# Nanobody mutations against 7,8-dihydroneopterin aldolase

The target is 7,8-dihydroneopterin aldolase from Chitinophagia.

Target sequence: MSIHNHMRISLNQVSFLGYHGMYAEEKKIGNNFIVDLYVDFTPAQNSITHLEHTVDYVTVFELVQKRMAIPTSLIETIVGDLADQILNEYSLVQEVYIKITKEKMPIKNFEGNISVALTKKRVV

Starting nanobody, numbered sequentially along the chain: QVQLQESGGGLVQAGGSLRLSCTASGRTFSDYAMGWFRQAPGKEREFVATVSPDGDFTDYADSVKGRFTISRDNAKNTVYLQMNSLKPEDTAVYYCAAFAPVVFGGPEPGNYWGQGTQVTVSS

Backbone model:
Amino acid sequence: MSIHNHMRISLNQVSFLGYHGMYAEEKKIGNNFIVDLYVDFTPAQNSITHLEHTVDYVTVFELVQKRMAIPTSLIETIVGDLADQILNEYSLVQEVYIKITKEKMPIKNFEGNISVALTKKRVV
Amino acid sequence: QVQLQESGGGLVQAGGSLRLSCTASGRTFSDYAMGWFRQAPGKEREFVATVSPDGDFTDYADSVKGRFTISRDNAKNTVYLQMNSLKPEDTAVYYCAAFAPVVFGGPEPGNYWGQGTQVTVSS
């Protein structure tokens, strides 16, 4: 078979109550964080009939959930840790993208949110 | 509900060491990330350290890196703060905290705080 398949599995707009931030008050009050994530891979088989042929998005969500439960000063650390974990845990994954959006900012007169995004690719 | 009790505070001379303990009662201590915070009189509460539920990830305030070590013993439902090379500016009430920031269906959502233990570092 000469057809090359490429697949993307995405977690879209997944919401978490988290206690991330540089300030103690952020760790006391908490904030809403939105995670957008995709993984790109070439399926192990052209016909996907088993979980080993693909990336299990439930286990990816559980990995994100576990990491978001740990109060962390910098969002940049979280996206880096998640990207490394996903690449290490899922050998099929060729590229991972993670964006974390912090919905409220402790900045006077700031209306909006901020996000940190990371794309990491397997080098082989 | 998680109830937290700190201990191990006291008076120590600069350069000395103390080990704080925080014992949790209630369900599923191993599900919570734990942390230490401190508050000097007239100042805002300050982050000190956090540790992940399994103990594999830690984070520290810059002011304590290299001097303080957070750890946990899930069999004893206890989190520790080893404080070395203490300085007068480390004088504060130290608070233990437990965090459940994930919305995913845990029976005890939110964060919880202990009553605090005094640490006084004399010059």

All structures and changes in binding described here are computed predictions, and none comes from a laboratory measurement.

## Trial 1: Thr50 to Phe and Phe104 to Leu

The binder's Thr50, in CDR2, hydrogen bonds to the backbone of target Pro71, while its Phe104, in CDR3, grazes target Gln65. Changing them to Phe and Leu, respectively, gives a variant that ranks worse than the starting design. It cannot be placed reliably on the target. Losing the threonine hydroxyl may matter, but the two mutations cannot be judged separately.

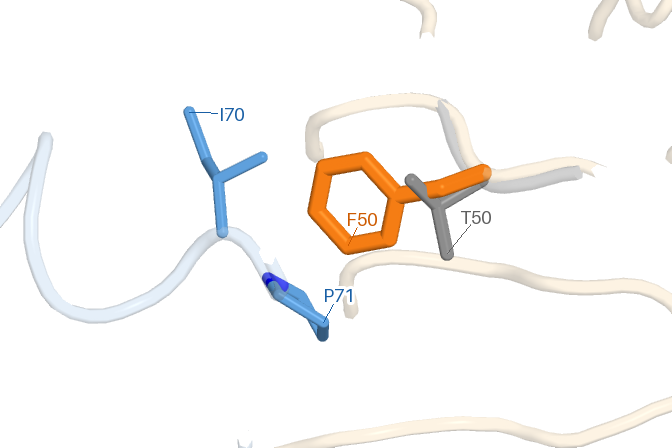
Thr50 to Phe overlaid on the earlier pose, with the old side chain gray, the new one orange, and target Ile70 and Pro71 blue. Throughout, dashed lines are the polar contacts of just the one model drawn; the description keeps to bonds found in a majority of the models.

## Trial 2: Phe99 to Ile

Ile replaces Phe99, a CDR3 residue that rests against target Tyr19 and Pro71. Predicted binding is weaker than for the starting design. No dependable binding geometry emerges, but a flat aromatic ring probably fits against those two target rings better than a branched aliphatic group does.

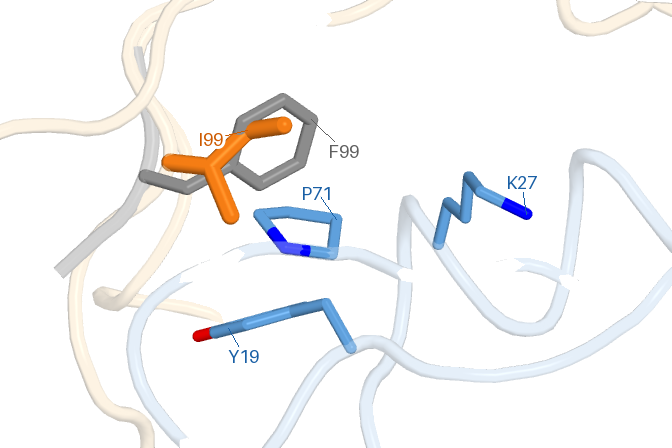
Phe99 to Ile overlaid on the earlier pose, with target Tyr19, Lys27 and Pro71.

## Trial 3: Thr50 to Arg

Binder Thr50, the hydrogen bond partner of the target's Pro71 backbone, now changes alone to Arg. The predicted effect is negative, and the starting design stays the running best. The new contacts are uncertain. Both Arg and Phe are much larger than Thr, so space here may be limited.

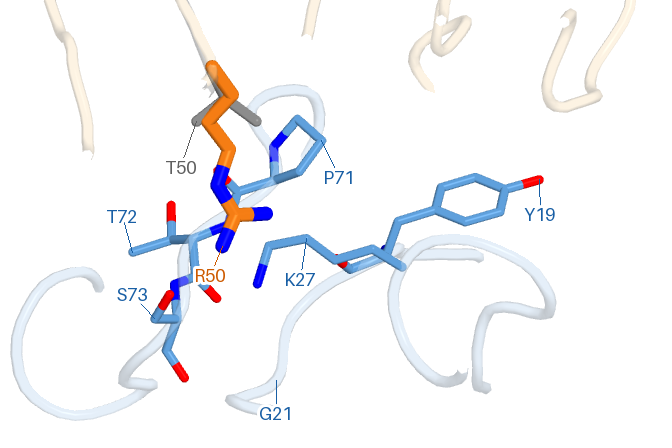
Thr50 to Arg overlaid on the earlier pose, near target Tyr19, Lys27 and Pro71.

## Trial 4: Asn111 to Asp

Asn111 in CDR3 lies against target Tyr19 and hydrogen bonds to the backbone of target Lys28. With Asp in its place, the nanobody is predicted to bind worse than the running best. Its placement is unclear. Asp keeps the shape of Asn but is negatively charged and lacks the amide donor, so it may be unable to make that bond.

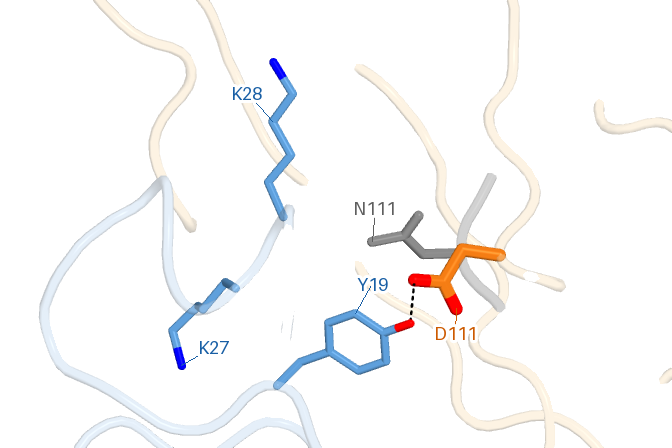
Asn111 to Asp beside target Tyr19, Lys27 and Lys28.

## Trial 5: Pro101 to Ile

Pro101 in CDR3, which contacts target Ala69, becomes Ile. The modelled interface deteriorates, and the mutation is dropped. Without a trustworthy pose the cause is tentative: Ile may be too bulky, or it may alter the shape of the loop.

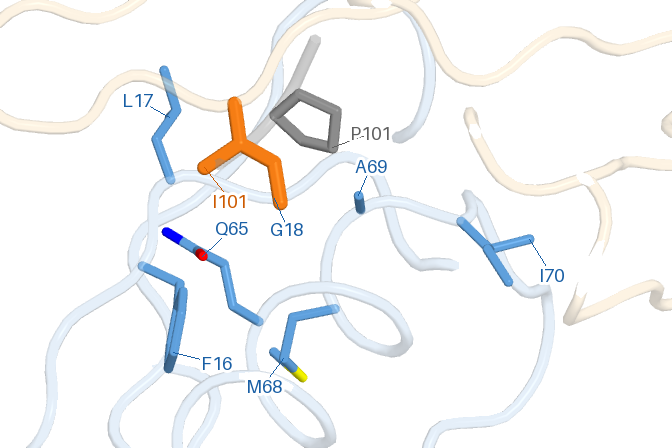
Pro101 to Ile among target Leu17, Gln65, Met68 and Ala69.

## Trial 6: Phe57 to Tyr and Pro101 to Val

Tyr replaces Phe57, which sits in CDR2 against target Arg67, Ile70 and Thr77, and Val replaces binder Pro101 beside target Ala69. The pair ranks worse than the running best. The complex is too uncertain to read contacts from. Val branches near the backbone as Ile does and may share its drawback, though the added hydroxyl at 57 could also be responsible.

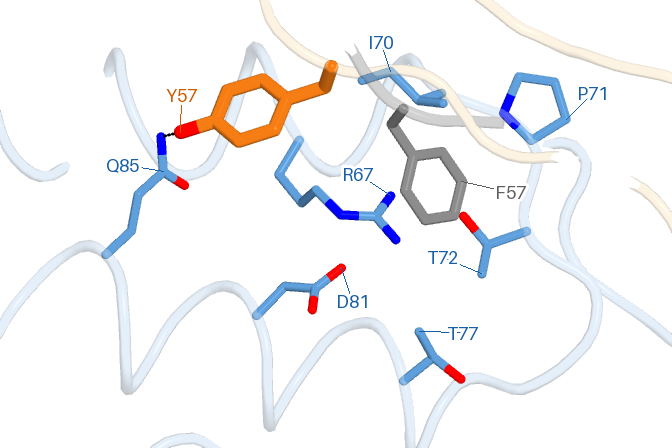
Phe57 to Tyr near target Arg67, Ile70, Thr77 and Asp81.

## Trial 7: Ser52 to Thr

Ser52 in CDR2 touches target Ile70, and changing it to Thr adds a methyl group. Predicted binding is weaker, so Ser is retained. The variant has no well-defined position on the target. Since the hydroxyl is preserved, crowding near Ile70 is a plausible cause.

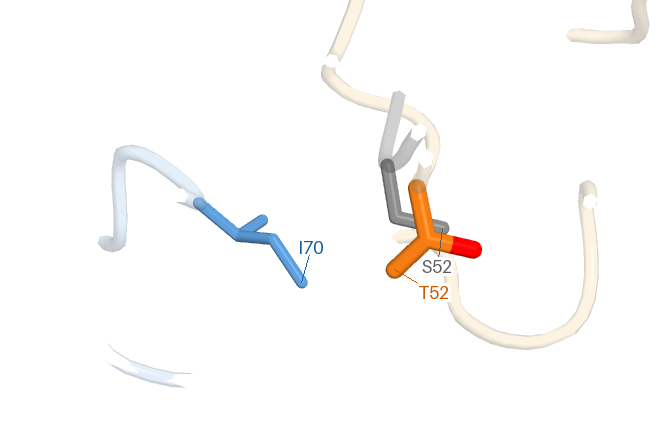
Ser52 to Thr next to target Ile70.

## Trial 8: Ala33 to Val

Ala33 in CDR1, at the edge of contact with target Ala69, Ile70 and Pro71, becomes Val. This ranks worse than the running best. Where Val would sit is unresolved, but the gap may be too narrow for it. A light contact need not mean there is room to fill.

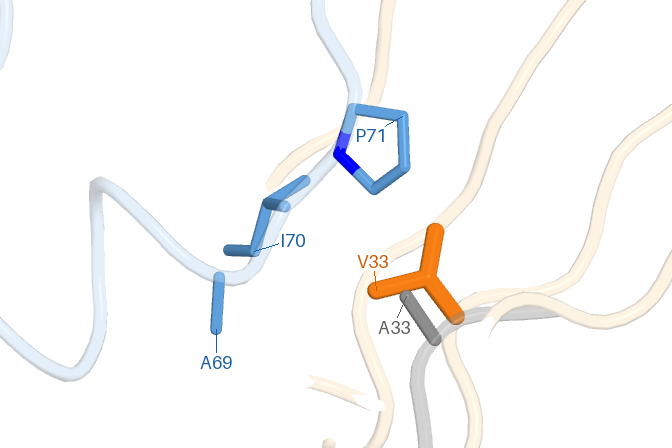
Ala33 to Val facing target Ala69, Ile70 and Pro71.

## Trial 9: Asp59 to Leu and Pro101 to Ser

Asp59 in CDR2, which hydrogen bonds to the backbone and side chain of target Ser73, becomes Leu, while binder Pro101, next to target Ala69, becomes Ser. Together their predicted effect is negative, and neither is kept. No reliable pose is found. A leucine side chain cannot hydrogen bond to Ser73, which may explain the result, although Ser101 could contribute.

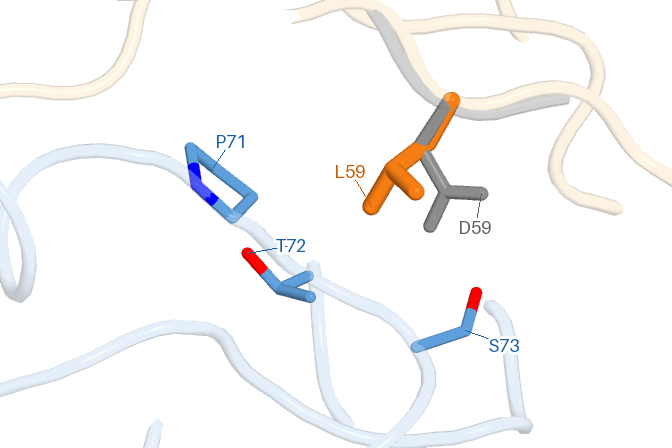
Asp59 to Leu overlaid on the earlier pose, with target Pro71, Thr72 and Ser73.

## Trial 10: Asp59 to Phe and Val102 to Ser

Phe replaces binder Asp59, the partner of target Ser73, and Ser replaces CDR3 Val102, which brushes target Phe16, Leu17 and Gln65. The variant is predicted to bind worse than the starting design, still the running best. Its arrangement on the target is doubtful. One mutation puts a nonpolar group at a polar contact and the other puts a polar group near hydrophobic residues, so either could be costly.

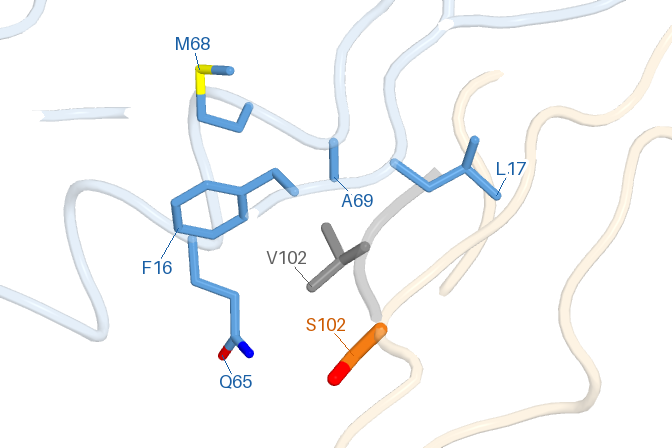
Val102 to Ser overlaid on the earlier pose, near target Phe16, Leu17 and Gln65.

## Trial 11: Asn111 to Arg

Binder Asn111, which meets target Tyr19 and the Lys28 backbone, changes to Arg. The modelled interface improves greatly, and this variant becomes the running best.

Arg111 lies along target Tyr19 and Lys28 and hydrogen bonds to the backbones of Lys27 and Lys28. A long side chain tipped with donors probably suits these backbone carbonyls, which also fits the result with Asp. Elsewhere, binder Glu44 and Asp59 gain salt bridges to target Lys28 and Lys27, respectively, and binder Phe104 reaches target Leu17. Binder Arg45 no longer sits near the like charge of Lys28. The binder also loses its Phe37 contact with target Ala24 and its Thr50 bond to target Pro71.

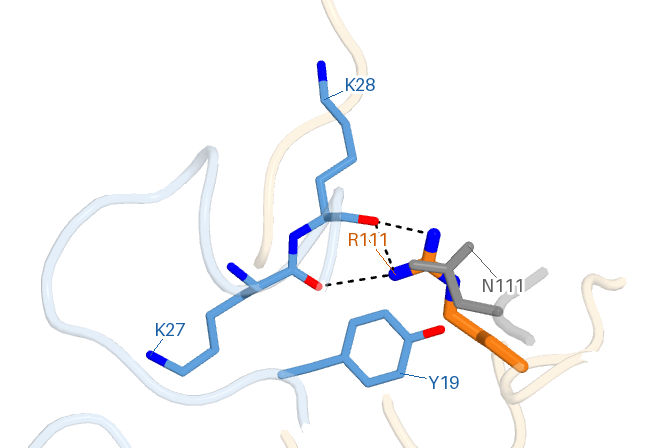
Asn111 to Arg with target Tyr19, Lys27 and Lys28.

## Trial 12: Pro53 to Gln

In the design carrying Arg111, CDR2 Pro53, which leans on target Ile70, becomes Gln. Predicted binding is stronger, and Gln53 joins the running best.

Gln53 still touches Ile70, and now also contacts target Lys66 and hydrogen bonds to its backbone. Binder Asp54 gains a salt bridge to Lys66 and the binder's Pro101 backbone bonds to target Gln65, while Arg111 loses its packing against Lys28. The amide supplies a donor that proline lacks, which likely helps anchor CDR2 on this target helix.

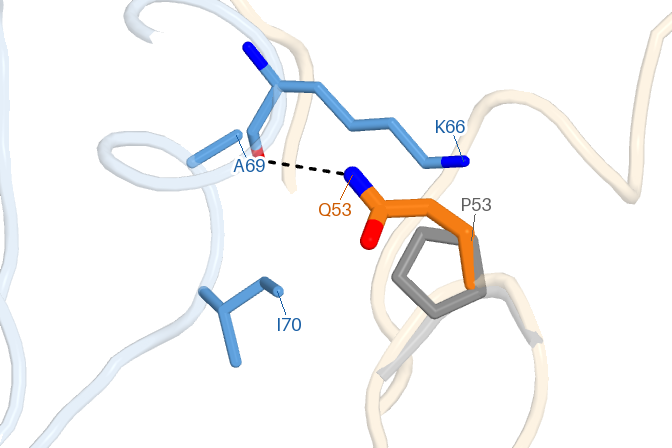
Pro53 to Gln beside target Lys66, Ala69 and Ile70.

## Trial 13: Arg111 to Tyr

Tyr takes the place of binder Arg111, which contacts target Tyr19 and bonds to the Lys28 backbone. The variant ranks far worse than the running best, so Arg stays. No credible pose results. A rigid ring probably cannot reproduce the flexible reach and charged donor group that Arg offers the target backbone.

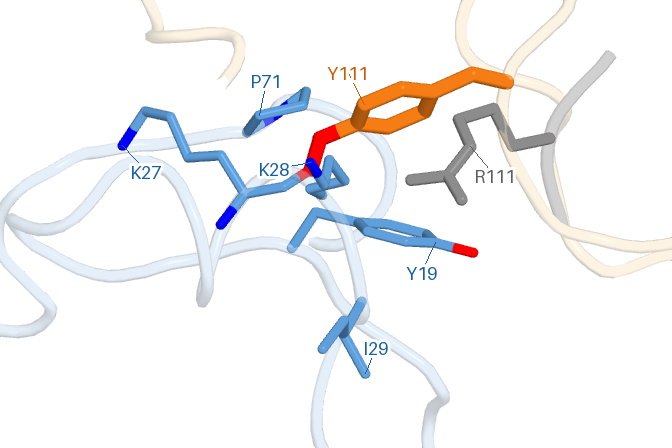
Arg111 to Tyr near target Tyr19, Lys27 and Lys28.

## Trial 14: Gly110 to Val

Gly110 in CDR3, only just in reach of target Leu17 and Tyr19, becomes Val. The modelled interface deteriorates sharply, and Gly is retained.

Val110 does settle against both residues. However, binder Val102 loses the backbone-to-backbone hydrogen bond it makes with Leu17 in the running best, and binder Phe104 loses contact with target Asn31. Glycine may permit a loop shape or close approach that matters more than the added packing.

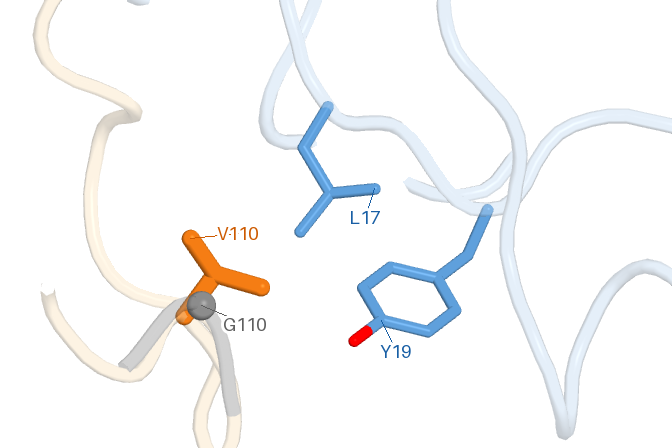
Gly110 to Val with target Leu17 and Tyr19.

## Trial 15: Phe104 to Tyr

Binder Phe104, now resting on target Leu17, Asn31 and Asn32, becomes Tyr. Predicted binding is about the same, and the running best keeps Phe. Tyr preserves those contacts and adds a hydrogen bond to the target's Lys104, while binder Arg111 regains its packing against Lys28. The new bond may do little more than replace bonds to water.

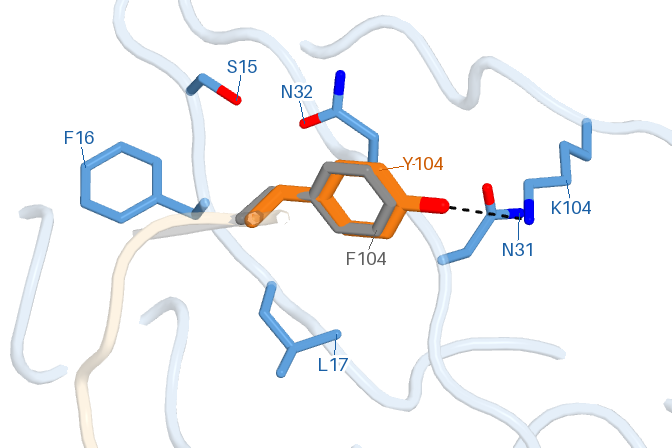
Binder Phe104 to Tyr with target Leu17, Asn31, Asn32 and Lys104.

## Trial 16: Phe57 to Val

In the running best, binder Phe57 covers target Ile70 and Thr72. Shortening it to Val has a negative predicted effect, and the mutation is discarded. Val57 makes no consistent contact with the target, suggesting that this position needs the reach and surface of a large side chain.

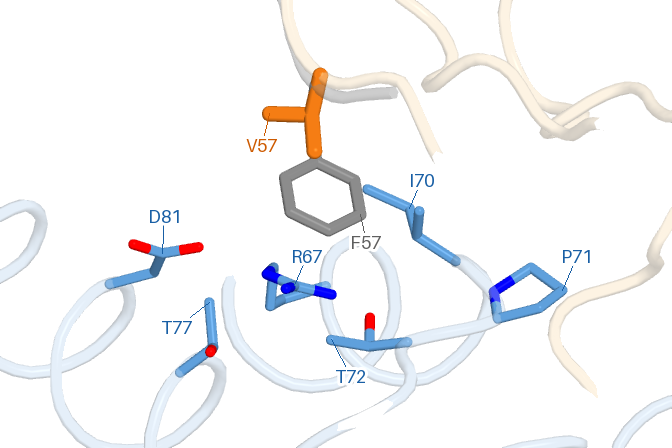
Phe57 to Val near target Arg67, Ile70 and Thr72.

## Trial 17: Ser52 to Gly and Pro101 to Ala

Binder Ser52, against target Ile70, becomes Gly. Binder Pro101, which touches target Gln65 and bonds to it through its own backbone, becomes Ala. The pair is predicted to bind better, and both mutations enter the running best.

Gly52 only skims Ile70, and Ala101 touches Gln65 without the hydrogen bond. Binder Thr50 recovers its bond to the target's Pro71 backbone, and binder Phe57 exchanges target Thr72 for Arg67 and Asp81. Smaller residues may let the loops settle more favorably, consistent with the results for Thr52 and Ile101, but neither mutation can be credited alone.

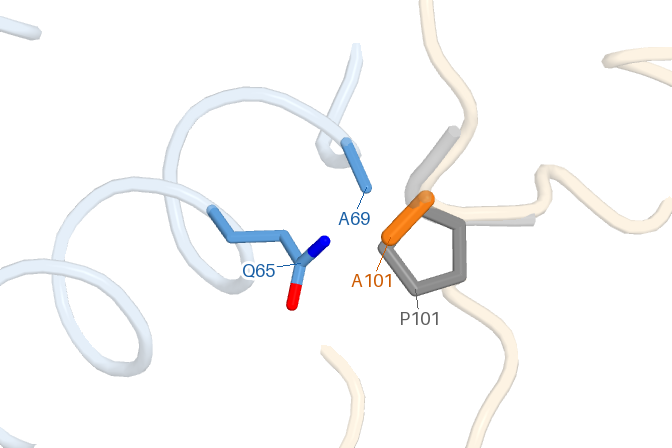
Pro101 to Ala beside target Gln65 and Ala69.

## Trial 18: Ala100 to Val and Phe104 to Tyr

In CDR3, Val replaces Ala100, which lightly touches target Ala69, and Tyr replaces Phe104 over target Leu17, Asn31 and Asn32. The variant ranks about level with the running best and is not adopted. Val100 remains marginal to the interface, Tyr104 keeps the ring contacts and again bonds to target Lys104, and binder Ala101 gains contact with Ala69. These additions bring no evident predicted benefit, and the contacts alone do not explain why.

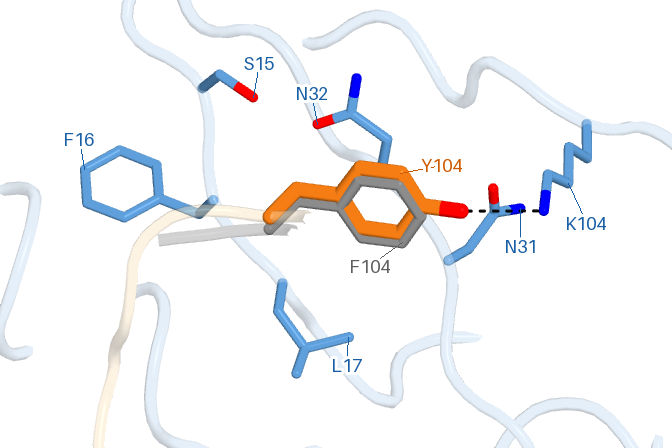
Binder Phe104 to Tyr among target Leu17, Asn31, Asn32 and Lys104.

## The overall best design

The design from trial 17 is the overall best, carrying Ser52 to Gly, Pro53 to Gln, Pro101 to Ala and Asn111 to Arg. It ranks far better than the starting design, and its interface is predicted with confidence.

Final sequence: QVQLQESGGGLVQAGGSLRLSCTASGRTFSDYAMGWFRQAPGKEREFVATVGQDGDFTDYADSVKGRFTISRDNAKNTVYLQMNSLKPEDTAVYYCAAFAAVVFGGPEPGRYWGQGTQVTVSS

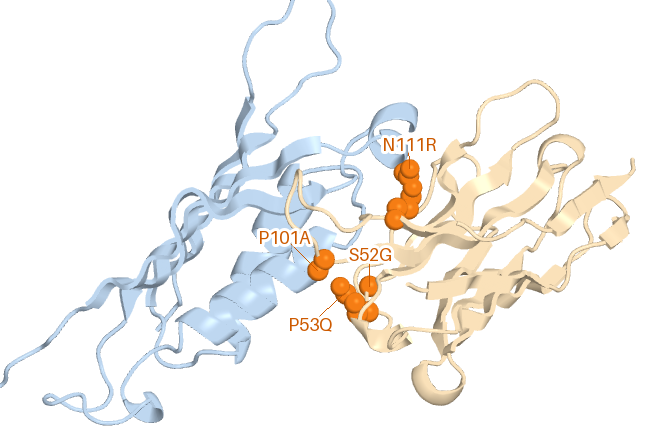
The whole final complex, with the target pale blue, the binder pale orange and side chains that differ from the start as orange spheres.

## What this target wants from a binder

The predictions favor long polar side chains that donate hydrogen bonds to the target's backbone. The largest gain comes from binder Arg111, which bonds to target Lys28 while lying against Tyr19. Binder Gln53 plays a similar role at target Lys66. Shorter binder residues add to this pattern, with Thr50 at target Pro71 and Asp59 at target Ser73, while acidic Glu44 and Asp54 pair with target Lys28 and Lys66.

For packing, the predictions favor aromatic rings on the binder: Phe99 against target Tyr19 and Pro71, Phe57 against target Arg67 and Ile70, and either Phe or Tyr at 104 over target Leu17, Asn31 and Asn32. They also favor small residues at Ala33, at Gly52 and Ala101 (tested as a pair), and especially at Gly110, which appears to preserve the backbone bond between binder Val102 and target Leu17.

The predictions disfavor branched side chains at those small positions, bulk at 50, small aliphatic replacements for the rings at 57 and 99, and Asp or Tyr at 111. Hydrophobic residues at 59 also look unfavorable, although they appear only alongside other mutations.